# Mutating a nanobody against SecB

The target is the preprotein translocase subunit SecB from Methanimicrococcus, possibly a single domain of it.

Target sequence: MFKKCRLLNHSLRRLEYEYNPVAGAVNMQIKTGTNVKVPIGDLSKPCILEYMIEINSDDGSLNLKCISVFQFKVDGNSNDYDVEDLRKHVTENASPIAYKKMSDIVKTITGYSNSNPFNLPTYQMIMKGQNGTK

Starting nanobody (VHH), 121 residues: QVQLVESGGGLVQAGGSLRLSCAASGYIDDDYIVGWFRQAPGKEREGVAAMFPAYGFTLYADSVKGRFTISRDKGKNTVYLQMDSLKPEDTATYYCAATDASSSDSDWDHWGQGTQVTVSS

Folding the sequences together gives this model.
Amino acid sequence: MFKKCRLLNHSLRRLEYEYNPVAGAVNMQIKTGTNVKVPIGDLSKPCILEYMIEINSDDGSLNLKCISVFQFKVDGNSNDYDVEDLRKHVTENASPIAYKKMSDIVKTITGYSNSNPFNLPTYQMIMKGQNGTK
Amino acid sequence: QVQLVESGGGLVQAGGSLRLSCAASGYIDDDYIVGWFRQAPGKEREGVAAMFPAYGFTLYADSVKGRFTISRDKGKNTVYLQMDSLKPEDTATYYCAATDASSSDSDWDHWGQGTQVTVSS
């Protein structure tokens, strides 16, 4: 049985940002993505979560893409586990941690372009909005 | 109590457009998530688009990105789904939904009765 995911390392790998200011309020499209790699038969080795956030304004005035790689230690009782179960566990339990880190980057970067930095919706809100993947 | 009523569905040829409307009969403030879902016969219901008014963000299923646009007219308490470049695989019953963003469960609180969209080839 898998337990907690503990963050070991965070490495920002890609940040693309372009902003051409326009007057008025603009809606932003958000897209997230994950890619998970897990060890086979040895929980002592770290799990890898690649996390992507992409934000594009409806009018094309803002484009942001941020990709980070996270390492997590997964606690558990046995090395006799199914790789797909571990991948699912990491996806579900490490993603909130990664998303929060990525949200902080977005807020920081957009704060240099605008007096009102972008606060992303919470992880829970994003998952509710994506409910169709269940 | 919030009640949602969809309209604007119908039969359209592939490549055509439709605009769905969702009228709310209760107060939906900026703290709600609003969205559109669809369900084809024999398939599970799937999210199509969502809007986070308090944050100014929208979210789309990959299959509709670039073709569908969610919007809101706060003054009319109405949410829209503009559907362009329609394909036969977009055929489904479309549902408007709203939920309190603070809720921890995955279920949405309020649903409309649905409106049928049929895209012929």

Numbering is sequential along each chain and follows no antibody scheme. The site joins the target's strand M28 to K31 with its C-terminal stretch, where a loop from F118 to P121 leads into a helix from Q124 to Q130 and then a tail. The nanobody's CDR2 pairs with the strand and reaches across to the loop and helix, while CDR3 gathers around target K128.

Nothing here is measured: the structures are predicted, and every effect on binding is a computational judgment of the modelled interface. Each design is made from the running best and compared with it. Mutations always refer to the binder.

## 1. F57L

F57, in CDR2, lies against target M28, I30, I55, F118, L120 and P121, a hydrophobic patch between strand and loop. With leucine in its place, predicted affinity increases.

L57 keeps only target M28 and P121, while binder Y55 gains contact with target N119. Since the contacts are fewer, the advantage may lie in fit: a smaller nonpolar side chain could let CDR2 settle more comfortably. F57L is carried forward.

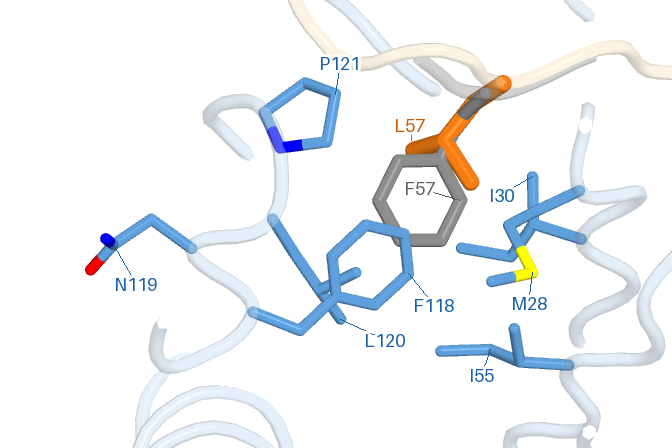
F57L near target M28, I30, F118 and P121, with the old side chain in gray, the new one in orange and target residues in blue. In every panel, a dashed line is a polar contact in that particular model; some don't hold up in repeat predictions, and the text doesn't count them.

## 2. A101I + D105G

Both positions are in CDR3. A101 grazes target M125, and D105 makes a backbone hydrogen bond with target K128. Computed binding goes down sharply.

The model cannot place this variant reliably, so there are no new contacts to read. Isoleucine may crowd the helix, or glycine may loosen the loop while removing a negative charge near the lysine. Neither mutation is kept.

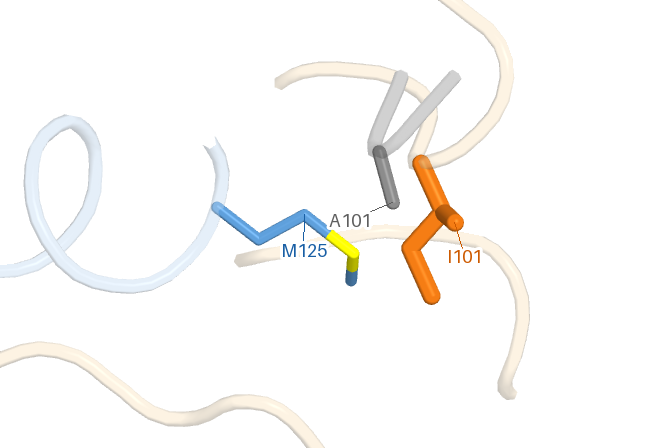
A101I beside target M125, overlaid on the earlier design's pose.

## 3. G56N

G56, in CDR2, shares a backbone-to-backbone hydrogen bond with target M28. Asparagine leaves predicted affinity essentially unchanged.

N56 makes the same bond and adds no contact. A main-chain bond needs no particular side chain, and asparagine tolerates many of the backbone shapes that glycine adopts, which may explain the neutral result. The running best retains G56.

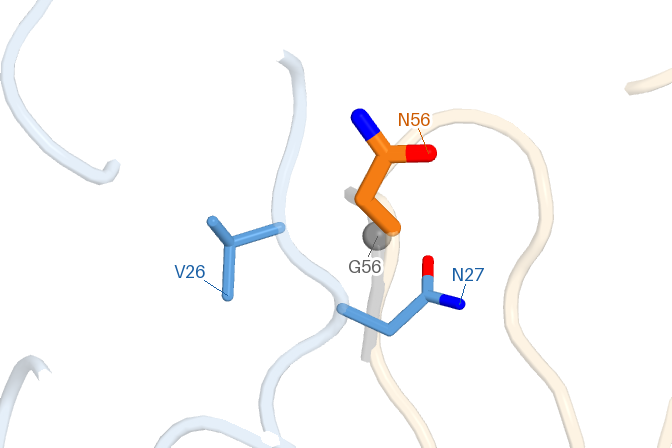
G56N near target V26 and N27.

## 4. Y55F + A101I

Y55, in CDR2, rests against target N119, L120, P121 and M125, and A101 lightly brushes M125. The pair makes a much poorer predicted binder.

No dependable bound arrangement emerges. A101I is common to both steep declines so far, which casts suspicion on bulk at 101, but the missing tyrosine hydroxyl could also contribute. Both mutations are dropped.

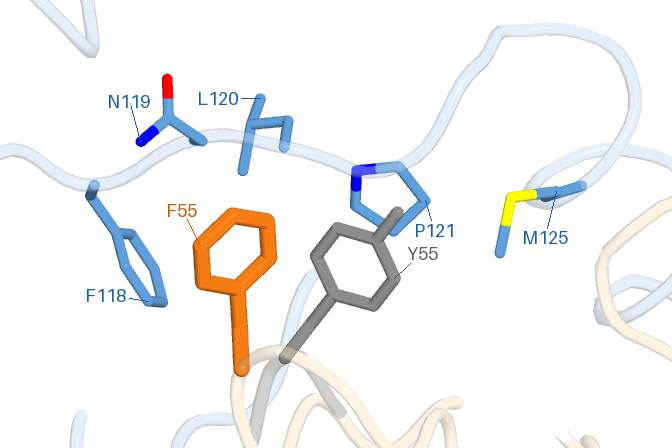
Y55F near target N119, L120, P121 and M125, superimposed on the earlier design's pose.

## 5. T99D + S106L

In CDR3, T99 touches and hydrogen-bonds to target K128, while S106 has only a glancing contact with it. Together the mutations are predicted to stabilize the complex.

D99 stays against the lysine and forms a salt bridge with it. L106 meets target M127 and N131 and makes a backbone hydrogen bond with N131. Charge pairing and added nonpolar contact are both plausible gains, though their shares cannot be separated. Both join the running best.

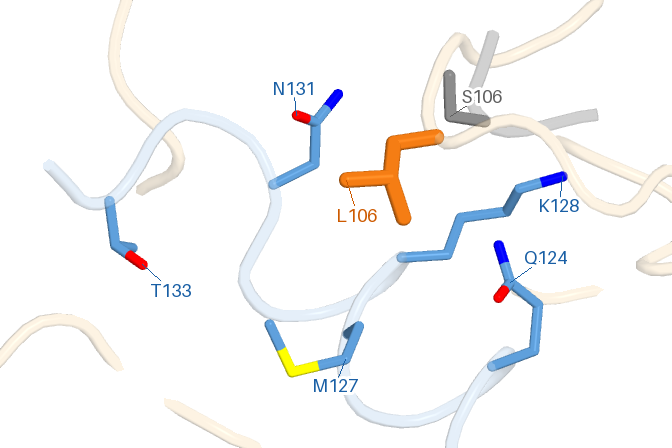
S106L among target Q124, M127, K128 and N131.

## 6. S103G + W108N

These CDR3 residues both engage target K128: S103 through a backbone hydrogen bond, and W108 by lying against it and hydrogen-bonding to its backbone. Predicted affinity decreases steeply.

The variant's position on the target is uncertain. Asparagine lacks the broad ring that can cover a lysine's aliphatic stem, and glycine may make the loop too flexible, so either could be responsible. The running best is unchanged.

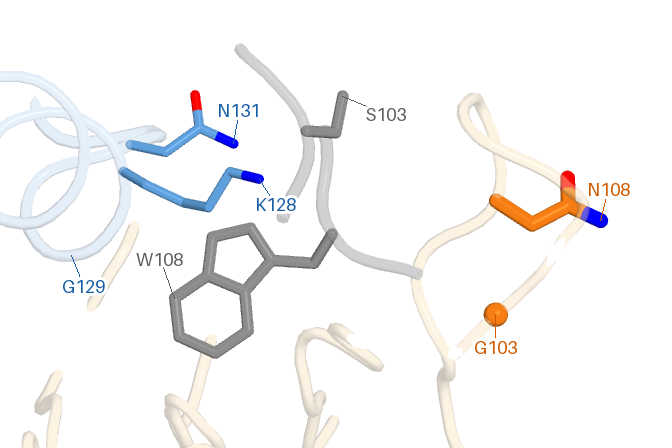
W108N and S103G near target K128, G129 and N131, laid over the earlier design's pose.

## 7. T58S

T58 pairs CDR2 with the target strand through main-chain hydrogen bonds to M28 and I30, plus a further bond to the backbone of M28. The serine variant is a better predicted binder.

S58 preserves all of these bonds, so the contacts do not explain the gain. One possibility is that shedding the methyl group eases a close fit while leaving the hydroxyl available. T58S is adopted.

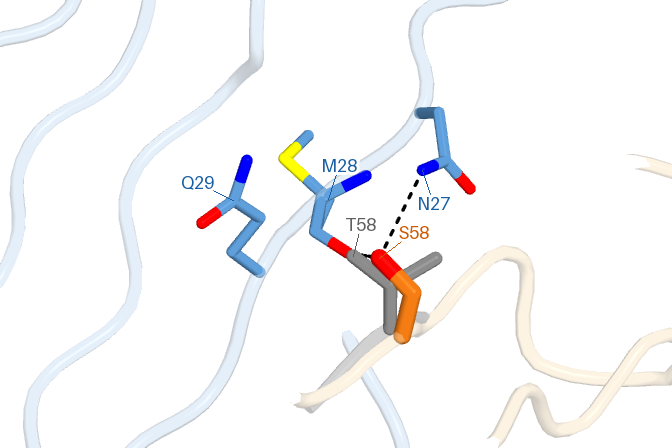
T58S alongside target N27, M28 and Q29.

## 8. A101I + W108Y

In the running best, A101 makes a backbone hydrogen bond with target Q124, and W108 covers target K128 and bonds to its backbone. With both replaced, computed binding goes down.

Y108 reproduces the tryptophan's interactions. I101 presses against target M125 in place of the Q124 bond, and binder S103 loses its backbone bond with K128. This suggests that isoleucine displaces the loop, in keeping with designs 2 and 4, though A101I is never tested alone. The pair is set aside.

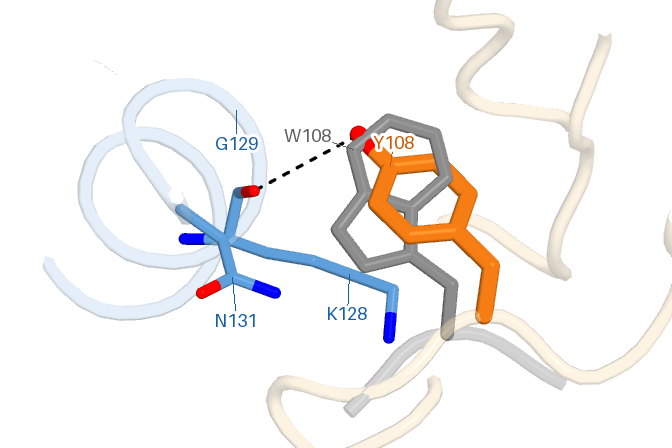
W108Y next to target K128, G129 and N131.

## 9. Y55Q + L57W

Y55 covers target N119, L120, P121 and M125, while L57 now contacts target M28, F118 and P121. The combination is predicted to destabilize the complex severely.

The model finds no convincing way to dock it. Glutamine removes an aromatic face from a largely nonpolar surface, and tryptophan adds bulk where leucine already outperforms phenylalanine. Either may spoil the fit, and neither is retained.

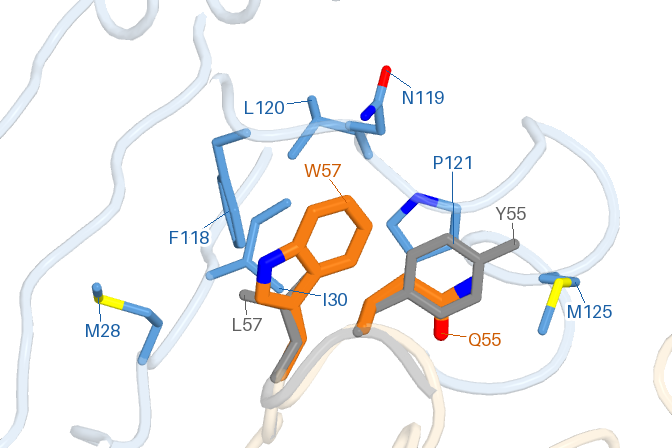
L57W and Y55Q near target M28, F118, P121 and M125, shown on the earlier design's pose.

## 10. L57I + L106K

L57 sits against target M28, F118 and P121. L106 touches target M127 and N131, with a backbone hydrogen bond to the latter. This design is a poorer predicted binder.

I57 contacts target I30 and P121 but gives up M28 and F118. K106 only skims N131, losing the hydrogen bond and the M127 contact. Branching near the backbone may suit 57 badly, and a positive charge at 106 is probably unwelcome near target K128. Both leucines stay.

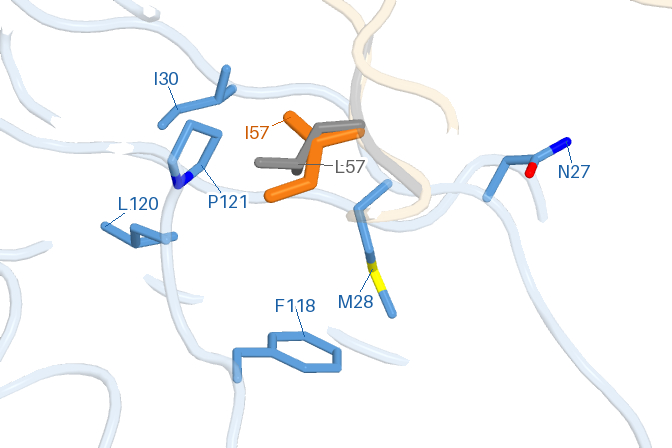
L57I among target M28, I30, F118 and P121.

## 11. G56N + W108Y

G56 has its main-chain bond to target M28, and W108 lies along target K128, bonding to its backbone. Predicted affinity increases when the two are mutated together.

N56 and Y108 keep these interactions, and binder L57 gains contact with target Q29. G56N alone is neutral in design 3, which points toward the smaller ring at 108, but the background has since changed and the two may cooperate. The result also adds to the suspicion of A101I in design 8. Both mutations are carried forward.

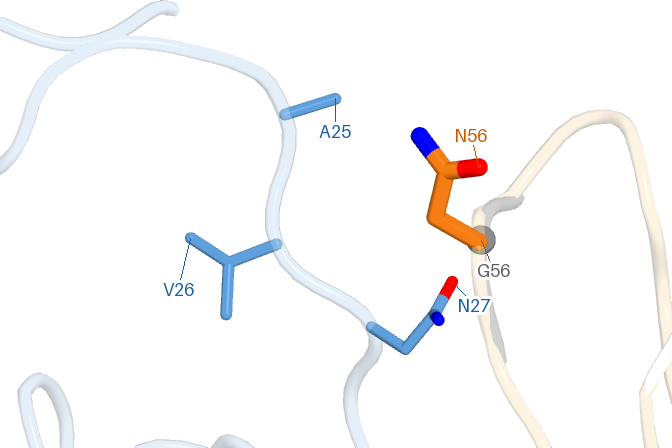
G56N beside target A25, V26 and N27.

## 12. S58I

S58 makes main-chain hydrogen bonds with target M28 and I30 and an additional bond to the M28 backbone. Isoleucine sends computed binding far down.

I58 keeps the main-chain pairing and touches target N27, but the additional bond disappears with the hydroxyl. Binder F37 gains target G132, while binder I33, L57 and A61 lose target M125, Q29 and T133, respectively. Serine ranks above threonine and far above isoleucine, suggesting a need for a small side chain with a hydroxyl. S58 remains.

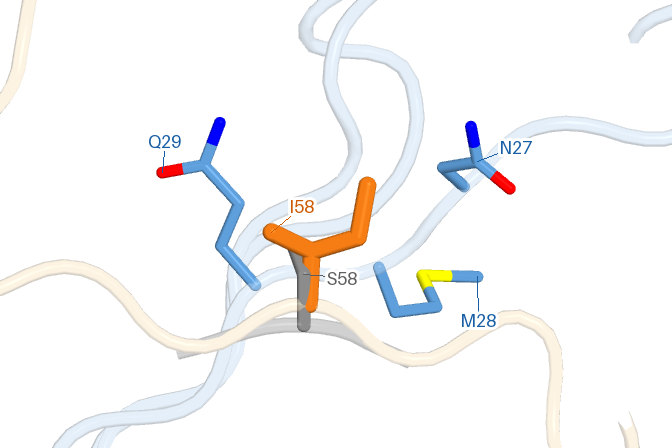
S58I next to target N27, M28 and Q29.

## 13. Y55F + S104P

Y55 contacts target N119, L120, P121 and M125, and S104, in CDR3, just reaches target Q124. These changes are predicted to destabilize the complex.

F55 loses N119, while P104 remains marginal to the interface. Binder I33 and F52 also lose target M125 and I126, respectively. The tyrosine hydroxyl may help seat CDR2, or proline may distort CDR3. The pair is not kept.

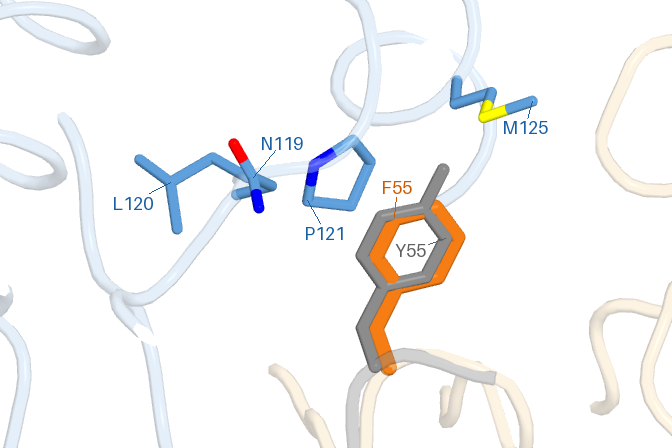
Y55F against target N119, L120, P121 and M125.

## 14. S103P

S103 now makes backbone hydrogen bonds with target Q124 and K128. With proline here, predicted affinity decreases.

P103 has no persistent contact with the target, and a new backbone bond between binder S102 and target K128 apparently fails to compensate. Proline lacks an amide hydrogen and restricts the main chain, so it probably disturbs the loop shape that supports these bonds. Serine is retained.

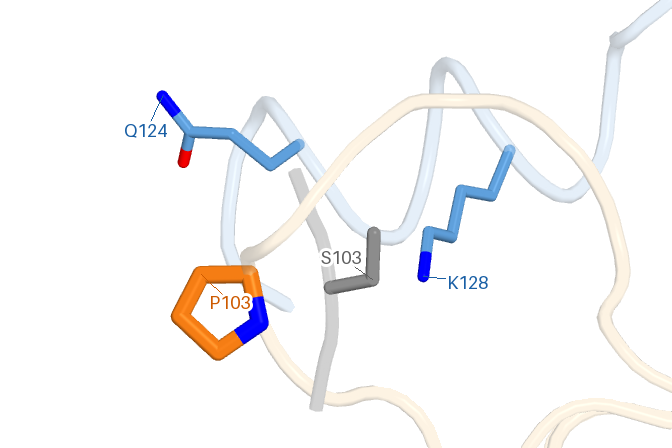
S103P near target Q124 and K128.

## 15. A50L + S103V

A50, at the base of CDR2, sits against target G129, and S103 has its backbone bonds with target Q124 and K128. The result is a poorer predicted binder.

L50 extends to target G132 and T133, but V103 makes no lasting contact. Binder I33, L57 and A61 lose target M125, Q29 and T133, respectively. Leucine may wedge the surfaces apart, while valine, like proline, may disfavor the local loop shape. Both are discarded.

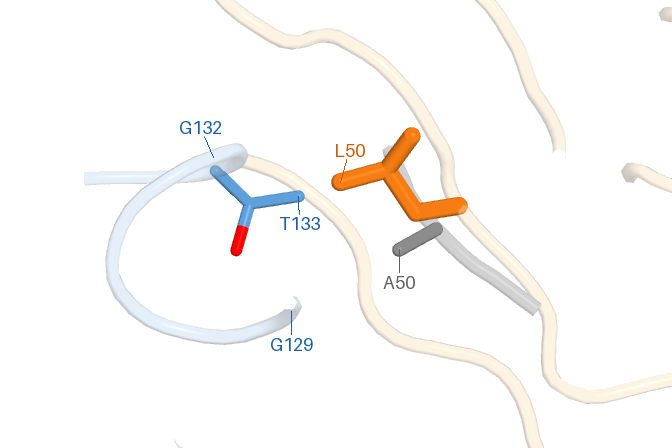
A50L near target G129, G132 and T133.

## 16. Y55R + L59D

Y55 lies over target N119, L120, P121 and M125. L59, also in CDR2, bridges strand and helix by touching target I30, G129 and Q130. Computed binding goes down drastically.

The prediction settles on no trustworthy complex. Both mutations put charges against mostly nonpolar surfaces, where shedding water is likely to be costly, and either could account for the loss. The running best stands.

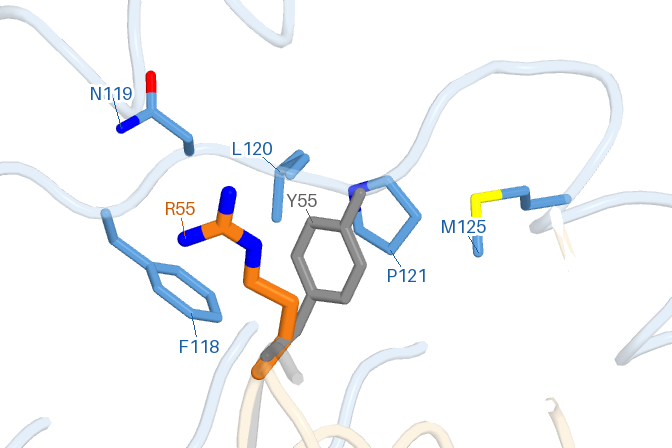
Y55R near target N119, L120, P121 and M125, placed on the earlier design's pose.

## 17. N56I + D105Q

N56 makes the main-chain bond with target M28, and D105 has both a backbone hydrogen bond and a salt bridge with target K128. Predicted affinity decreases greatly.

I56 keeps its bond and touches target N27. Q105 keeps the backbone bond but cannot form the salt bridge, and binder D62 loses a main-chain bond with target K134. The missing charge is a likely cost, and isoleucine may also strain a turn that accepts glycine or asparagine. Neither mutation is adopted.

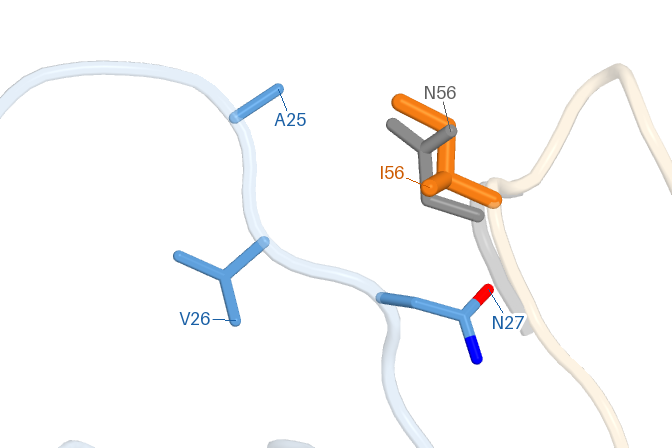
N56I close to target A25, V26 and N27.

## The final design

The overall best is design 11, which carries G56N + F57L + T58S + T99D + S106L + W108Y. It is a far better predicted binder than the starting nanobody, and its interface is modelled with confidence.

Final sequence: QVQLVESGGGLVQAGGSLRLSCAASGYIDDDYIVGWFRQAPGKEREGVAAMFPAYNLSLYADSVKGRFTISRDKGKNTVYLQMDSLKPEDTATYYCAADDASSSDLDYDHWGQGTQVTVSS

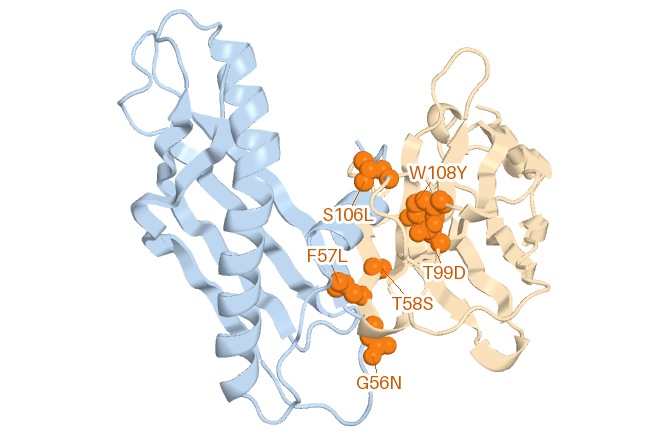
The whole final complex, with the target in pale blue, the binder in pale orange and side chains that differ from the start as orange spheres.

## What this target wants

Along the target strand, the predictions favor main-chain pairing with M28 and I30, supported by asparagine or glycine at binder 56 and serine at 58. Over the neighboring nonpolar surface they favor tyrosine at 55 and leucine at 57 and 59, with binder F52 covering target P121, M125 and I126.

On the helix, the modelled interface centers on target K128. The favored arrangement gives it acidic partners at binder 99 and 105, an aromatic ring at 108 and backbone bonding from S103, with leucine at 106 reaching target M127. In the framework, binder E46 and D62 form salt bridges with target K134 and K31, respectively, though neither is varied here.

The clearest things to avoid, by these predictions, are isoleucine at 58, proline at 103 and a return to phenylalanine at 57. Evidence from paired mutations also argues against bulk at 50 or 101, tryptophan at 57, isoleucine at 56 or 57, charge at 55, 59 or 106, and losing the acid at 105 or the ring at 108. Overall, the predictions favor side chains that fit without crowding and preserve the backbone bonds, even when a larger residue would touch more of the target.